Side-chain swaps in a minibinder designed against ribonuclease HII

The target is ribonuclease HII from Ignavibacteria, a member of an enzyme family that cleaves RNA in RNA–DNA hybrids.

Target sequence: MPENYKFDHSFRTGDISLIAGTDEAGRGPLAGPVVAAAVLFPPDIYIRGIGDSKKLSSRKREELFPEILRHALSFSFTIITPEKIDEINILQASLRAMSESVRKLTRRPEYILIDGNKSFPSDIPALPVIKGDGKSMAIGAASIIAKVIRDRIMTGLADEFPVYNWKSNKGYPTRDHIEAIRQHGITPHHRRSFLNNILEGRQYELRLN

Starting 75-residue binder: MFELDKKLDEDGNSWSAAVIDEDNNFVVRAHKFPATGKAAAFIFDPDTGEFLLEIVPAEEAEDFIQEELEKRRRR

Modelled complex:
Amino acid sequence: MPENYKFDHSFRTGDISLIAGTDEAGRGPLAGPVVAAAVLFPPDIYIRGIGDSKKLSSRKREELFPEILRHALSFSFTIITPEKIDEINILQASLRAMSESVRKLTRRPEYILIDGNKSFPSDIPALPVIKGDGKSMAIGAASIIAKVIRDRIMTGLADEFPVYNWKSNKGYPTRDHIEAIRQHGITPHHRRSFLNNILEGRQYELRLN
Amino acid sequence: MFELDKKLDEDGNSWSAAVIDEDNNFVVRAHKFPATGKAAAFIFDPDTGEFLLEIVPAEEAEDFIQEELEKRRRR
Repeated sequence: MPENYKFDHSFRTGDISLIAGTDEAGRGPLAGPVVAAAVLFPPDIYIRGIGDSKKLSSRKREELFPEILRHALSFSFTIITPEKIDEINILQASLRAMSESVRKLTRRPEYILIDGNKSFPSDIPALPVIKGDGKSMAIGAASIIAKVIRDRIMTGLADEFPVYNWKSNKGYPTRDHIEAIRQHGITPHHRRSFLNNILEGRQYELRLN
Repeated sequence: MFELDKKLDEDGNSWSAAVIDEDNNFVVRAHKFPATGKAAAFIFDPDTGEFLLEIVPAEEAEDFIQEELEKRRRR
């Protein structure tokens, strides 16, 4: 059995059979929401090819997405807007989104594997797993769900705001995105709290005559 | 037209509904982006694995969902 399945299976002791994985997508972008997902599989399900969602091609993530959804006992996702991210910061937005996603599962997990180094309050035993999307099949599946959904949201939002090239950059701080912000300003989907350095750089340029 | 028993998410910007009868089984959701008046509309069909996501005007999200459900209705 693959290592990421074995990792999850190692927690199936005593009365623990149903293990949920949770992860978010979109901590780094300058624009758009953060999306978290949670997923719960039957204990004997293995899905080949799940791994770090950022190392998988977009094509591979799109291929795995329906397989994950078909084999899940339950999955969920939570979208947190740029305004909320500015209000509570990105770490708290991510943790809240993952916590809500787990609570929205229609089957109660007996153990929760959380991507990252921080946990959230839970009545169910939970473990943060650093780089968990590469270690845990359940976290890796949640990572793919979150990434696919977030990418599709950014592609749809790009129709109203095409100059920022979100269809390609998904709101990340690419050269073309930053140049578009400097030339055209920001949109309501931009995370204002992420933009201080970009906007302040223009304010502090020397006046040379 | 399907009856949608909407349940709000904790942030208040989203609602979801399971649409289940003898012949049909769908999960639908809408998430509003208040600052722009747009919404993401979602339709999931567990039987086929189809997952549709579309950005629409927020006030049209439920009508869009109903139209897409009618295209997929089973007798």

The site centers on a target strand running from Phe75 to Ile80. Around it lie helices carrying Phe65 to Arg70, Glu100 to Lys104, and Val148 to Glu160, with Phe161, Pro188 and His189 in loops at one edge.

All structures and outcomes here are model predictions, and none has been checked by experiment. Each design is compared with the template, the best design so far, which is initially the starting binder. Swapped residues always belong to the binder, and the partners they contact belong to the target.

Design 1. Thr36Leu changes a loop residue that rests against the target's Phe161, Pro188 and His189. The design is expected to be a much weaker binder. Leu36 loses Phe161, and nearby the binder's Phe33 loses the target's Pro33 and His189. The larger side chain probably fits this edge poorly and displaces its neighbors.

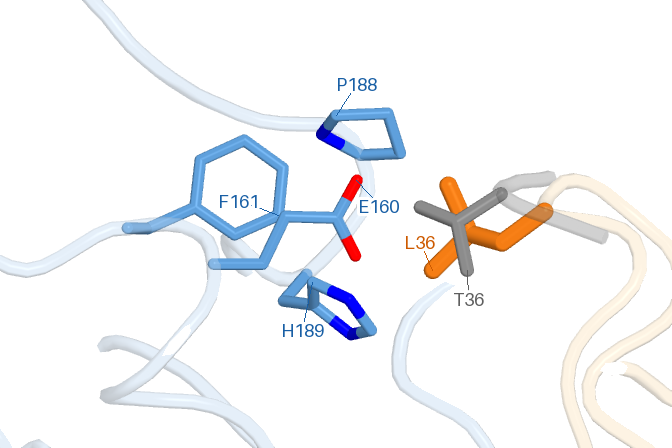
Thr36Leu beside target Phe161, Pro188 and His189, with the old side chain in gray, the new one in orange and target residues in blue. The close-ups each come from a single predicted structure, whose polar contacts are dashed; a bond that most other predictions lack is treated as absent in the text.

Design 2. Phe42Leu + Leu53Lys alters two strand residues, the first lying on Phe77 and Ile79, the second on Arg152 and Ile153. The pair is predicted to destabilize the complex severely. No reliable binding arrangement emerges, so new contacts cannot be described. A positive charge beside Arg152 and a smaller side chain at 42 are both plausible causes.

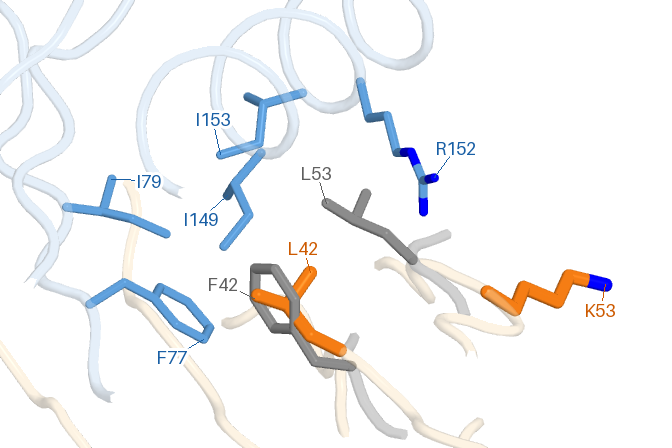
Phe42Leu + Leu53Lys, overlaid on the template's pose, with target Phe77, Ile79, Arg152 and Ile153.

Design 3. Glu10Asp shortens a loop residue that forms a salt bridge with Arg103 while touching the like-charged Glu100. The swap is predicted to be neutral. Asp10 loses the bridge and remains near Glu100, which suggests that this exposed ion pair contributes little overall.

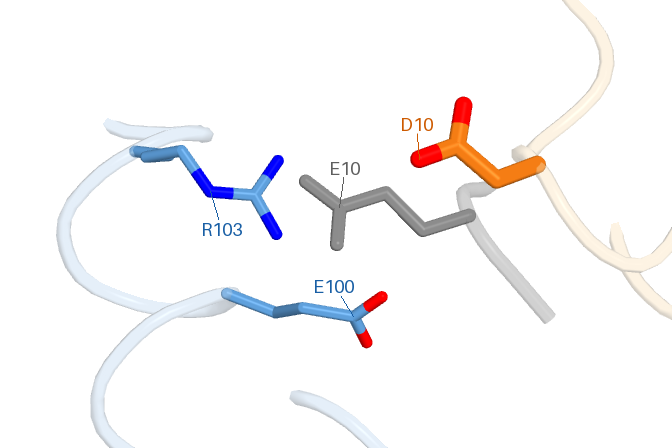
Glu10Asp with target Glu100 and Arg103.

Design 4. Lys38Leu + Phe42Gln replaces the salt-bridge partner of Glu160 and the ring lying on Phe77 and Ile79. The design comes out level with the template in the prediction. Leu38 leans against Glu160, and Gln42 retains only Phe77. Neither the bridge nor the ring appears indispensable here, although one swap could be offsetting the other.

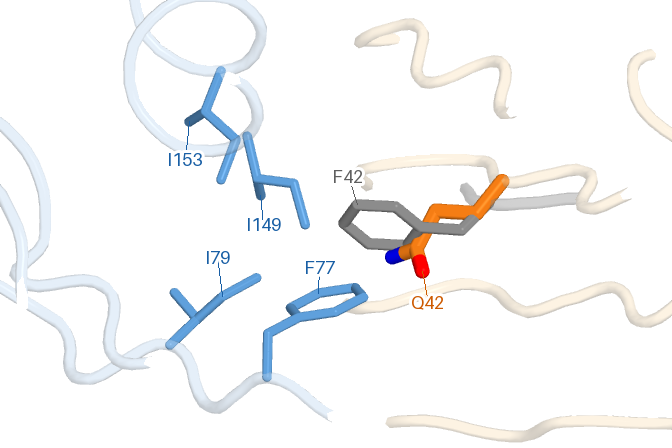
Phe42Gln with target Phe77, Ile79, Ile149 and Ile153.

Design 5. In Arg29Gln + Gly49Ala, the arginine lies against Phe77 and hydrogen-bonds to its backbone, close to the like-charged Lys104, while the glycine only grazes Pro66 and Arg70. Little change in binding is expected. Gln29 removes the charge pairing but also loses the hydrogen bond, and Ala49 reaches Arg70. Small gains and losses may cancel.

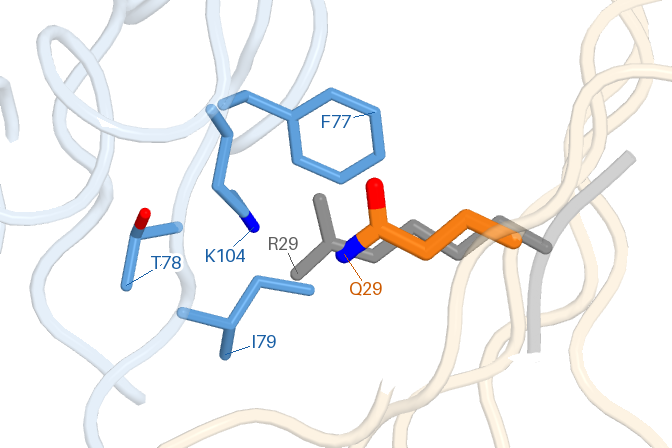
Arg29Gln with target Phe77, Thr78, Ile79 and Lys104.

Design 6. Gly49Val adds a branched side chain to the fourth strand, where glycine scarcely meets Pro66 and Arg70. This swap is expected to help. Val49 sits against Pro66, Leu69 and Arg70, probably covering nonpolar helix surface that glycine leaves open. This design becomes the template.

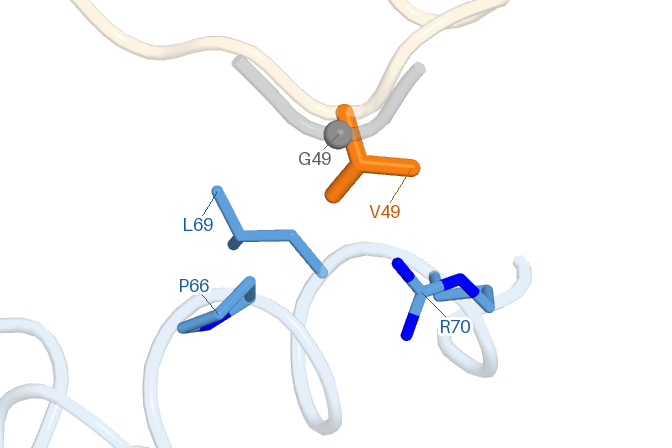
Gly49Val with target Pro66, Leu69 and Arg70.

Design 7. Arg29His + Phe33Tyr changes the arginine bonded to the Phe77 backbone and a ring nestled among the target's Pro33, Ile79, Thr81, Ile153 and His189. The design comes out far behind in the prediction. His29 loses the hydrogen bond, and Tyr33 keeps only His189. Since design 5 loses the same bond without apparent cost, the likelier culprit is the tyrosine hydroxyl in a snug, largely nonpolar pocket.

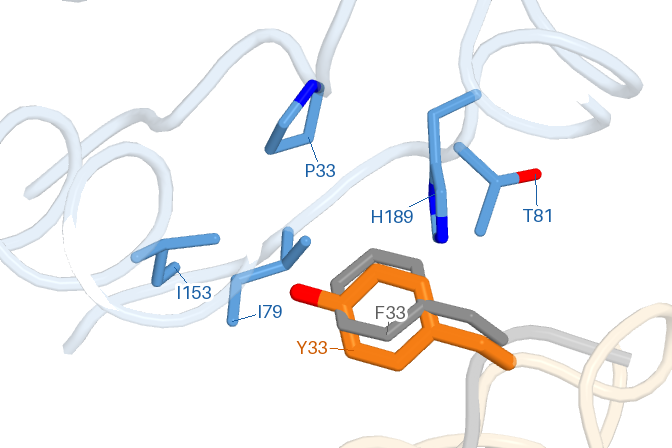
Phe33Tyr with target Pro33, Ile79, Thr81, Ile153 and His189.

Design 8. Arg29Gln + Phe51Trp revisits the arginine between Phe77 and Lys104 and enlarges a ring that contacts Phe65, Leu69, Phe75, Phe77 and Ile149, with a backbone hydrogen bond to Arg152. The combination is predicted to be beneficial. Gln29 keeps the bond to Phe77 this time, and Trp51 lies against Phe65, Val148 and Arg152. The broad indole may suit the surface between these helices, though neither swap is tried alone. Both pass into the new template.

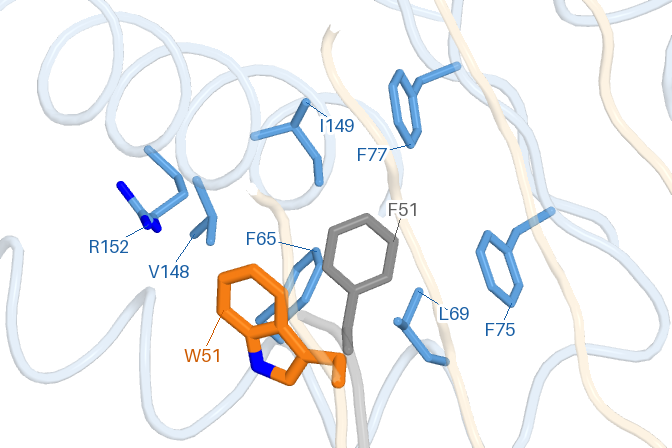
Phe51Trp with target Phe65, Leu69, Phe75, Phe77, Val148, Ile149 and Arg152.

Design 9. Ser16Asp + Gln29Arg replaces a serine just within reach of Lys104 and the glutamine bonded to Phe77. The predicted effect is neutral. Asp16 forms a salt bridge with Lys104, while Arg29 bonds to the Phe75 backbone and again brings positive charge near Lys104. The binder's Lys7 loses its contacts, so the new bridge may merely replace other interactions.

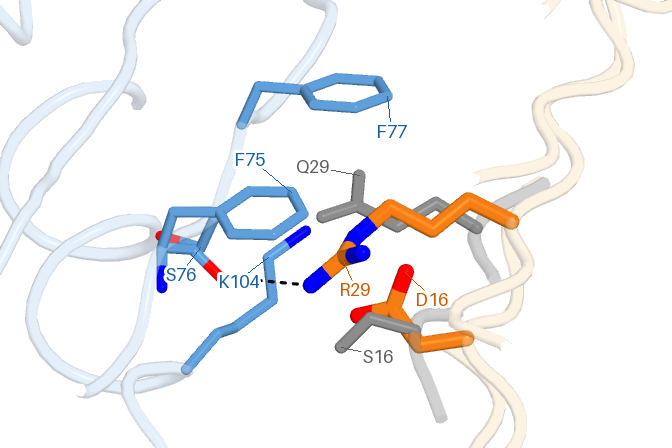
Ser16Asp + Gln29Arg with target Phe75, Ser76, Phe77 and Lys104.

Design 10. Glu10Lys + Phe42Leu reverses a charge beside Glu100 and trims the ring that now contacts Phe75, Phe77 and Ile149. These swaps are expected to hurt considerably. Lys10 touches both Glu100 and Arg103, and Leu42 no longer reaches Ile149. Repulsion from Arg103 or looser packing could be responsible, but glutamine is tolerated at 42 in design 4, so loss of the ring is an incomplete explanation.

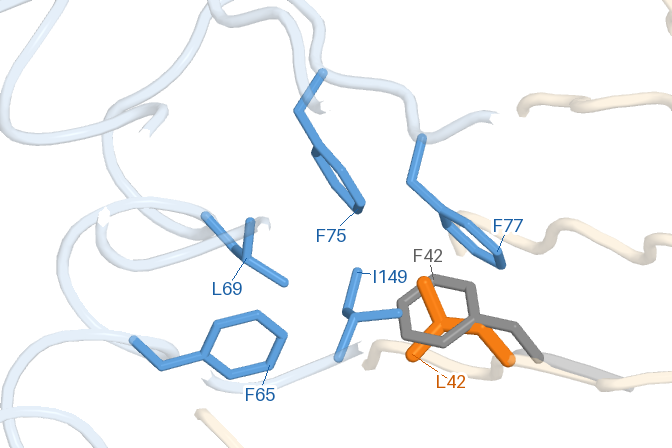
Phe42Leu with target Phe65, Leu69, Phe75, Phe77 and Ile149.

Design 11. Asp11Asn + Phe44Lys changes a loop residue in marginal contact with Lys84 and Arg96, and a strand residue covering Leu69, Arg70 and Phe75. The result is expected to be a far weaker binder. The model cannot place it on the target with any certainty. Lysine at 44 is the likelier cause, since it would put a charge on a hydrophobic patch beside Arg70.

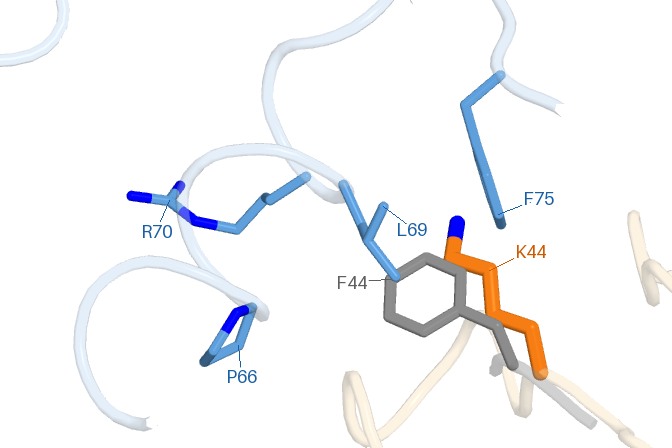
Phe44Lys with target Pro66, Leu69, Arg70 and Phe75.

Design 12. Ala18Glu lengthens a first-strand residue that hardly reaches Thr106. Predicted binding is essentially unchanged. Glu18 touches Thr106 and hydrogen-bonds to it, but at this rim position the bond may only replace one to water.

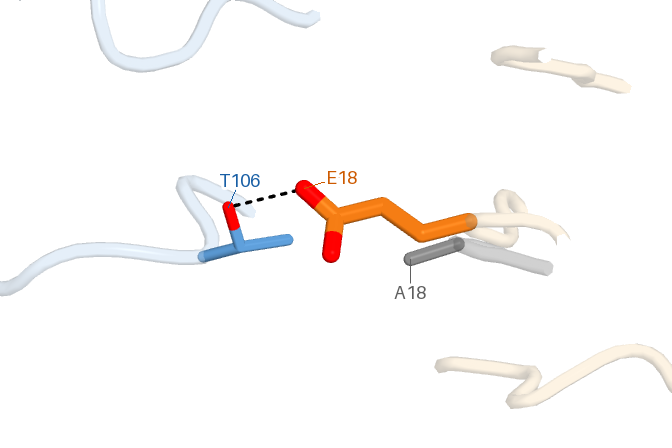
Ala18Glu with target Thr106.

Design 13. Lys7Pro + Lys32Arg + Phe42Tyr + Glu54Asn makes four swaps. Lys7 touches Lys104 and bonds to the Leu105 backbone, Lys32 skims Ile79 and Thr81, Phe42 contacts Phe75, Phe77 and Ile149, and Glu54 forms a salt bridge with Arg152. The set is predicted to be strongly deleterious. Pro7 and Asn54 make no lasting contact, Arg32 stays marginal, and Tyr42 retains only Phe77. The cost cannot be assigned among these losses.

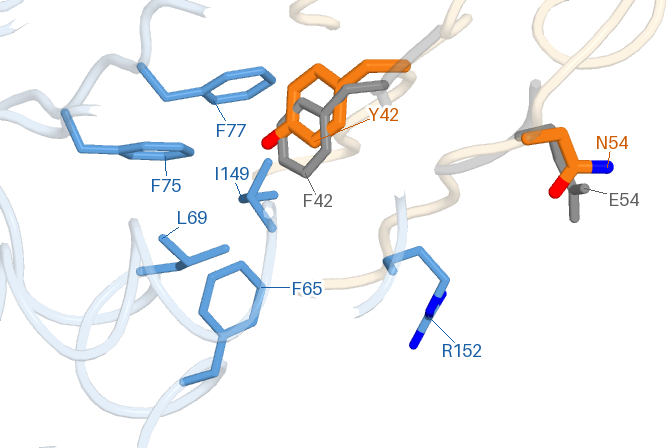
Phe42Tyr + Glu54Asn with target Phe65, Leu69, Phe75, Phe77, Ile149 and Arg152.

Design 14. Ser16Met + Val49Ala enlarges the serine near Lys104 and shrinks the valine on Pro66 and Arg70. The design comes out about even in the prediction. Met16 lies along Ser76 and Lys104, whereas Ala49 largely withdraws from its helix. Packing gained in one place may make up for packing lost in the other.

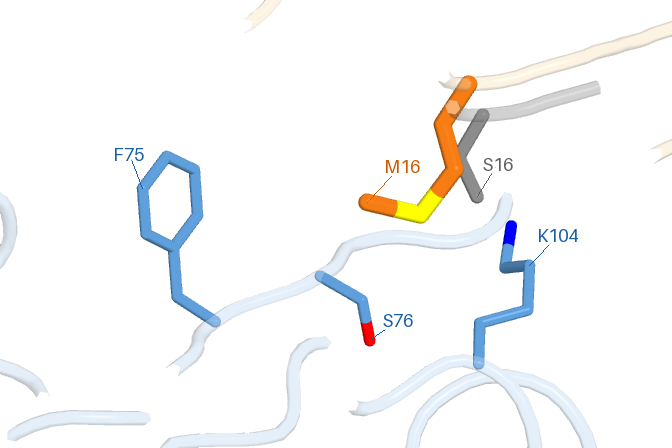
Ser16Met with target Phe75, Ser76 and Lys104.

Design 15. Lys7Glu + Glu10Ile + Asp11Asn + Leu53Tyr changes three loop residues, which lie by Lys104 and Leu105, by Glu100, and loosely by Lys84 and Arg96, respectively, and the leucine on Ile149, Arg152 and Ile153. A much weaker binder is expected. Yet Glu7 forms a salt bridge with Arg103, Ile10 adds Ile80 and Arg96, Asn11 bonds to the backbone of Ile79 and Thr81, and Tyr53 adds Phe77. Tyr53 loses the backbone bond to Arg152, as the binder's Glu54 loses its bridge, but the contacts do not readily explain so large a drop.

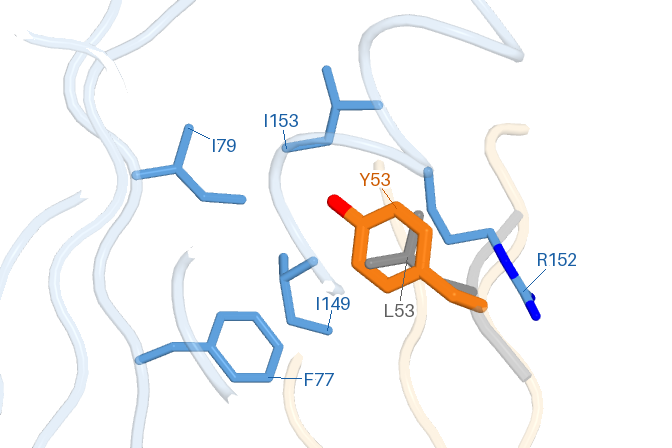
Leu53Tyr with target Phe77, Ile79, Ile149, Arg152 and Ile153.

Design 16. Thr36Ala + Glu54Asn replaces the threonine on Pro188 and His189 and the glutamate paired with Arg152. The pair is predicted to be neutral. Ala36 makes only faint contact and Asn54 nothing persistent, while the backbone of the binder's Ala35 gains a hydrogen bond to Glu83. The Arg152 bridge seems dispensable, and position 36 appears to tolerate shrinking better than growth.

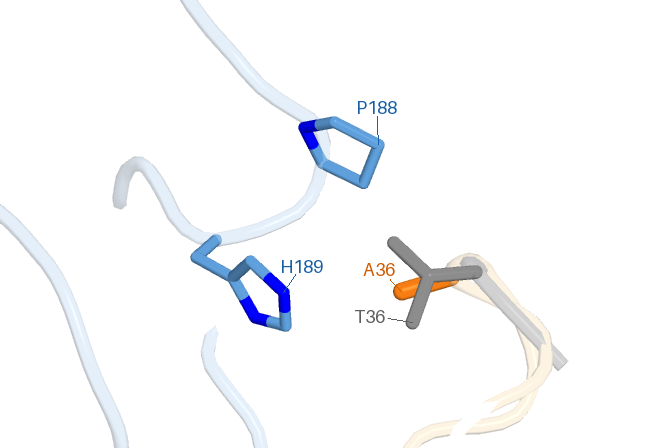
Thr36Ala with target Pro188 and His189.

Design 17. Lys7Asp + Ser14Gly + Ala18Glu + Pro46Phe changes the lysine by Lys104 and Leu105, the alanine near Thr106, and a serine and a proline that do not consistently touch the target. Together they are predicted to stabilize the complex. Asp7 forms a salt bridge with Arg103, Glu18 bonds to Thr106, and Phe46 lies on Arg70 and Phe75, while Gly14 stays clear. The binder's Asp9 also pairs with Lys104. Glu18 alone is neutral in design 12, so better charge matching and the added ring are plausible, but unseparated, contributors. All four swaps enter the template.

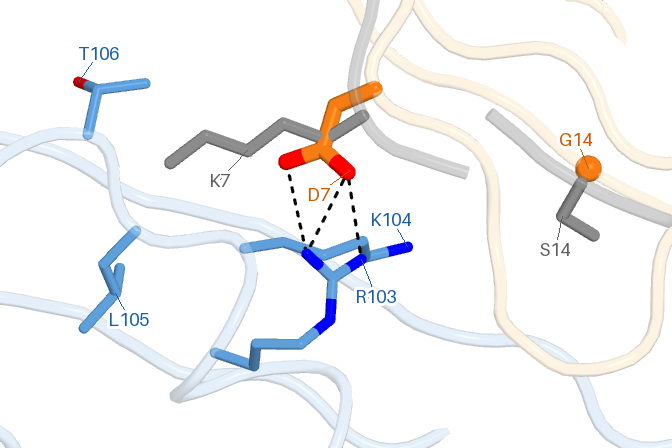
Lys7Asp + Ser14Gly with target Arg103, Lys104, Leu105 and Thr106.

Design 18. Phe44Gln + Val49Ile alters the ring spanning Pro66, Leu69, Arg70 and Phe75, and the valine on Pro66 and Arg70. The design falls far behind in the prediction. Ile49 keeps the valine's partners, but Gln44 loses Pro66 and Arg70. As in design 11, a polar residue at 44 probably covers this patch poorly, although crowding by isoleucine is not excluded.

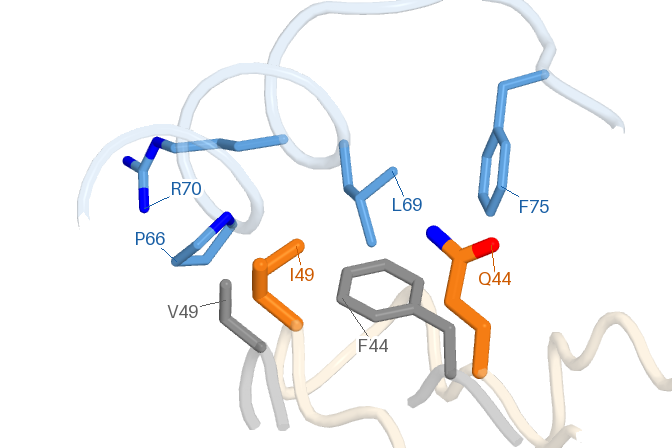
Phe44Gln + Val49Ile with target Pro66, Leu69, Arg70 and Phe75.

The best design overall is design 17, which carries Lys7Asp + Ser14Gly + Ala18Glu + Arg29Gln + Pro46Phe + Gly49Val + Phe51Trp. It is expected to be a much stronger binder than the starting design, and its interface is modelled with confidence.

Final binder sequence: MFELDKDLDEDGNGWSAEVIDEDNNFVVQAHKFPATGKAAAFIFDFDTVEWLLEIVPAEEAEDFIQEELEKRRRR

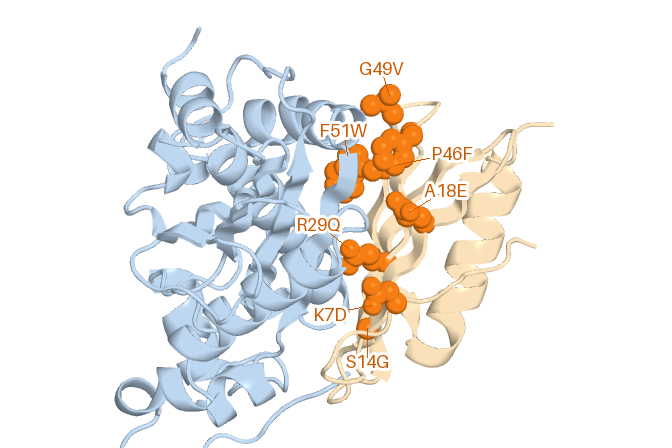
The whole final complex, with the target in pale blue, the binder in pale orange and side chains that differ from the start as orange spheres.

The predictions favor a binder whose sheet lays nonpolar side chains across the target's strand and adjoining helices. Phe33 fills the pocket by the target's Ile79, Ile153 and His189, and Phe42, Trp51, Leu53 and Ile55 cover the surface from the target's Phe65 and Phe77 to its Leu157. Phe44, Phe46 and Val49 cover the target's Pro66, Leu69, Arg70 and Phe75 patch. Of these, only Val49 shows a predicted gain in isolation.

At the rim, the favored design offers Asp7 and Asp9 to the target's Arg103 and Lys104, and an uncharged Gln29 to its Phe77 backbone, though individual salt bridges and hydrogen bonds often matter little. The predictions argue against leucine at binder position 36, where threonine or alanine is tolerated. Less certainly, because these swaps come in combinations, they disfavor tyrosine at 33, leucine or tyrosine at 42, lysine or glutamine at 44, and lysine or tyrosine at 53.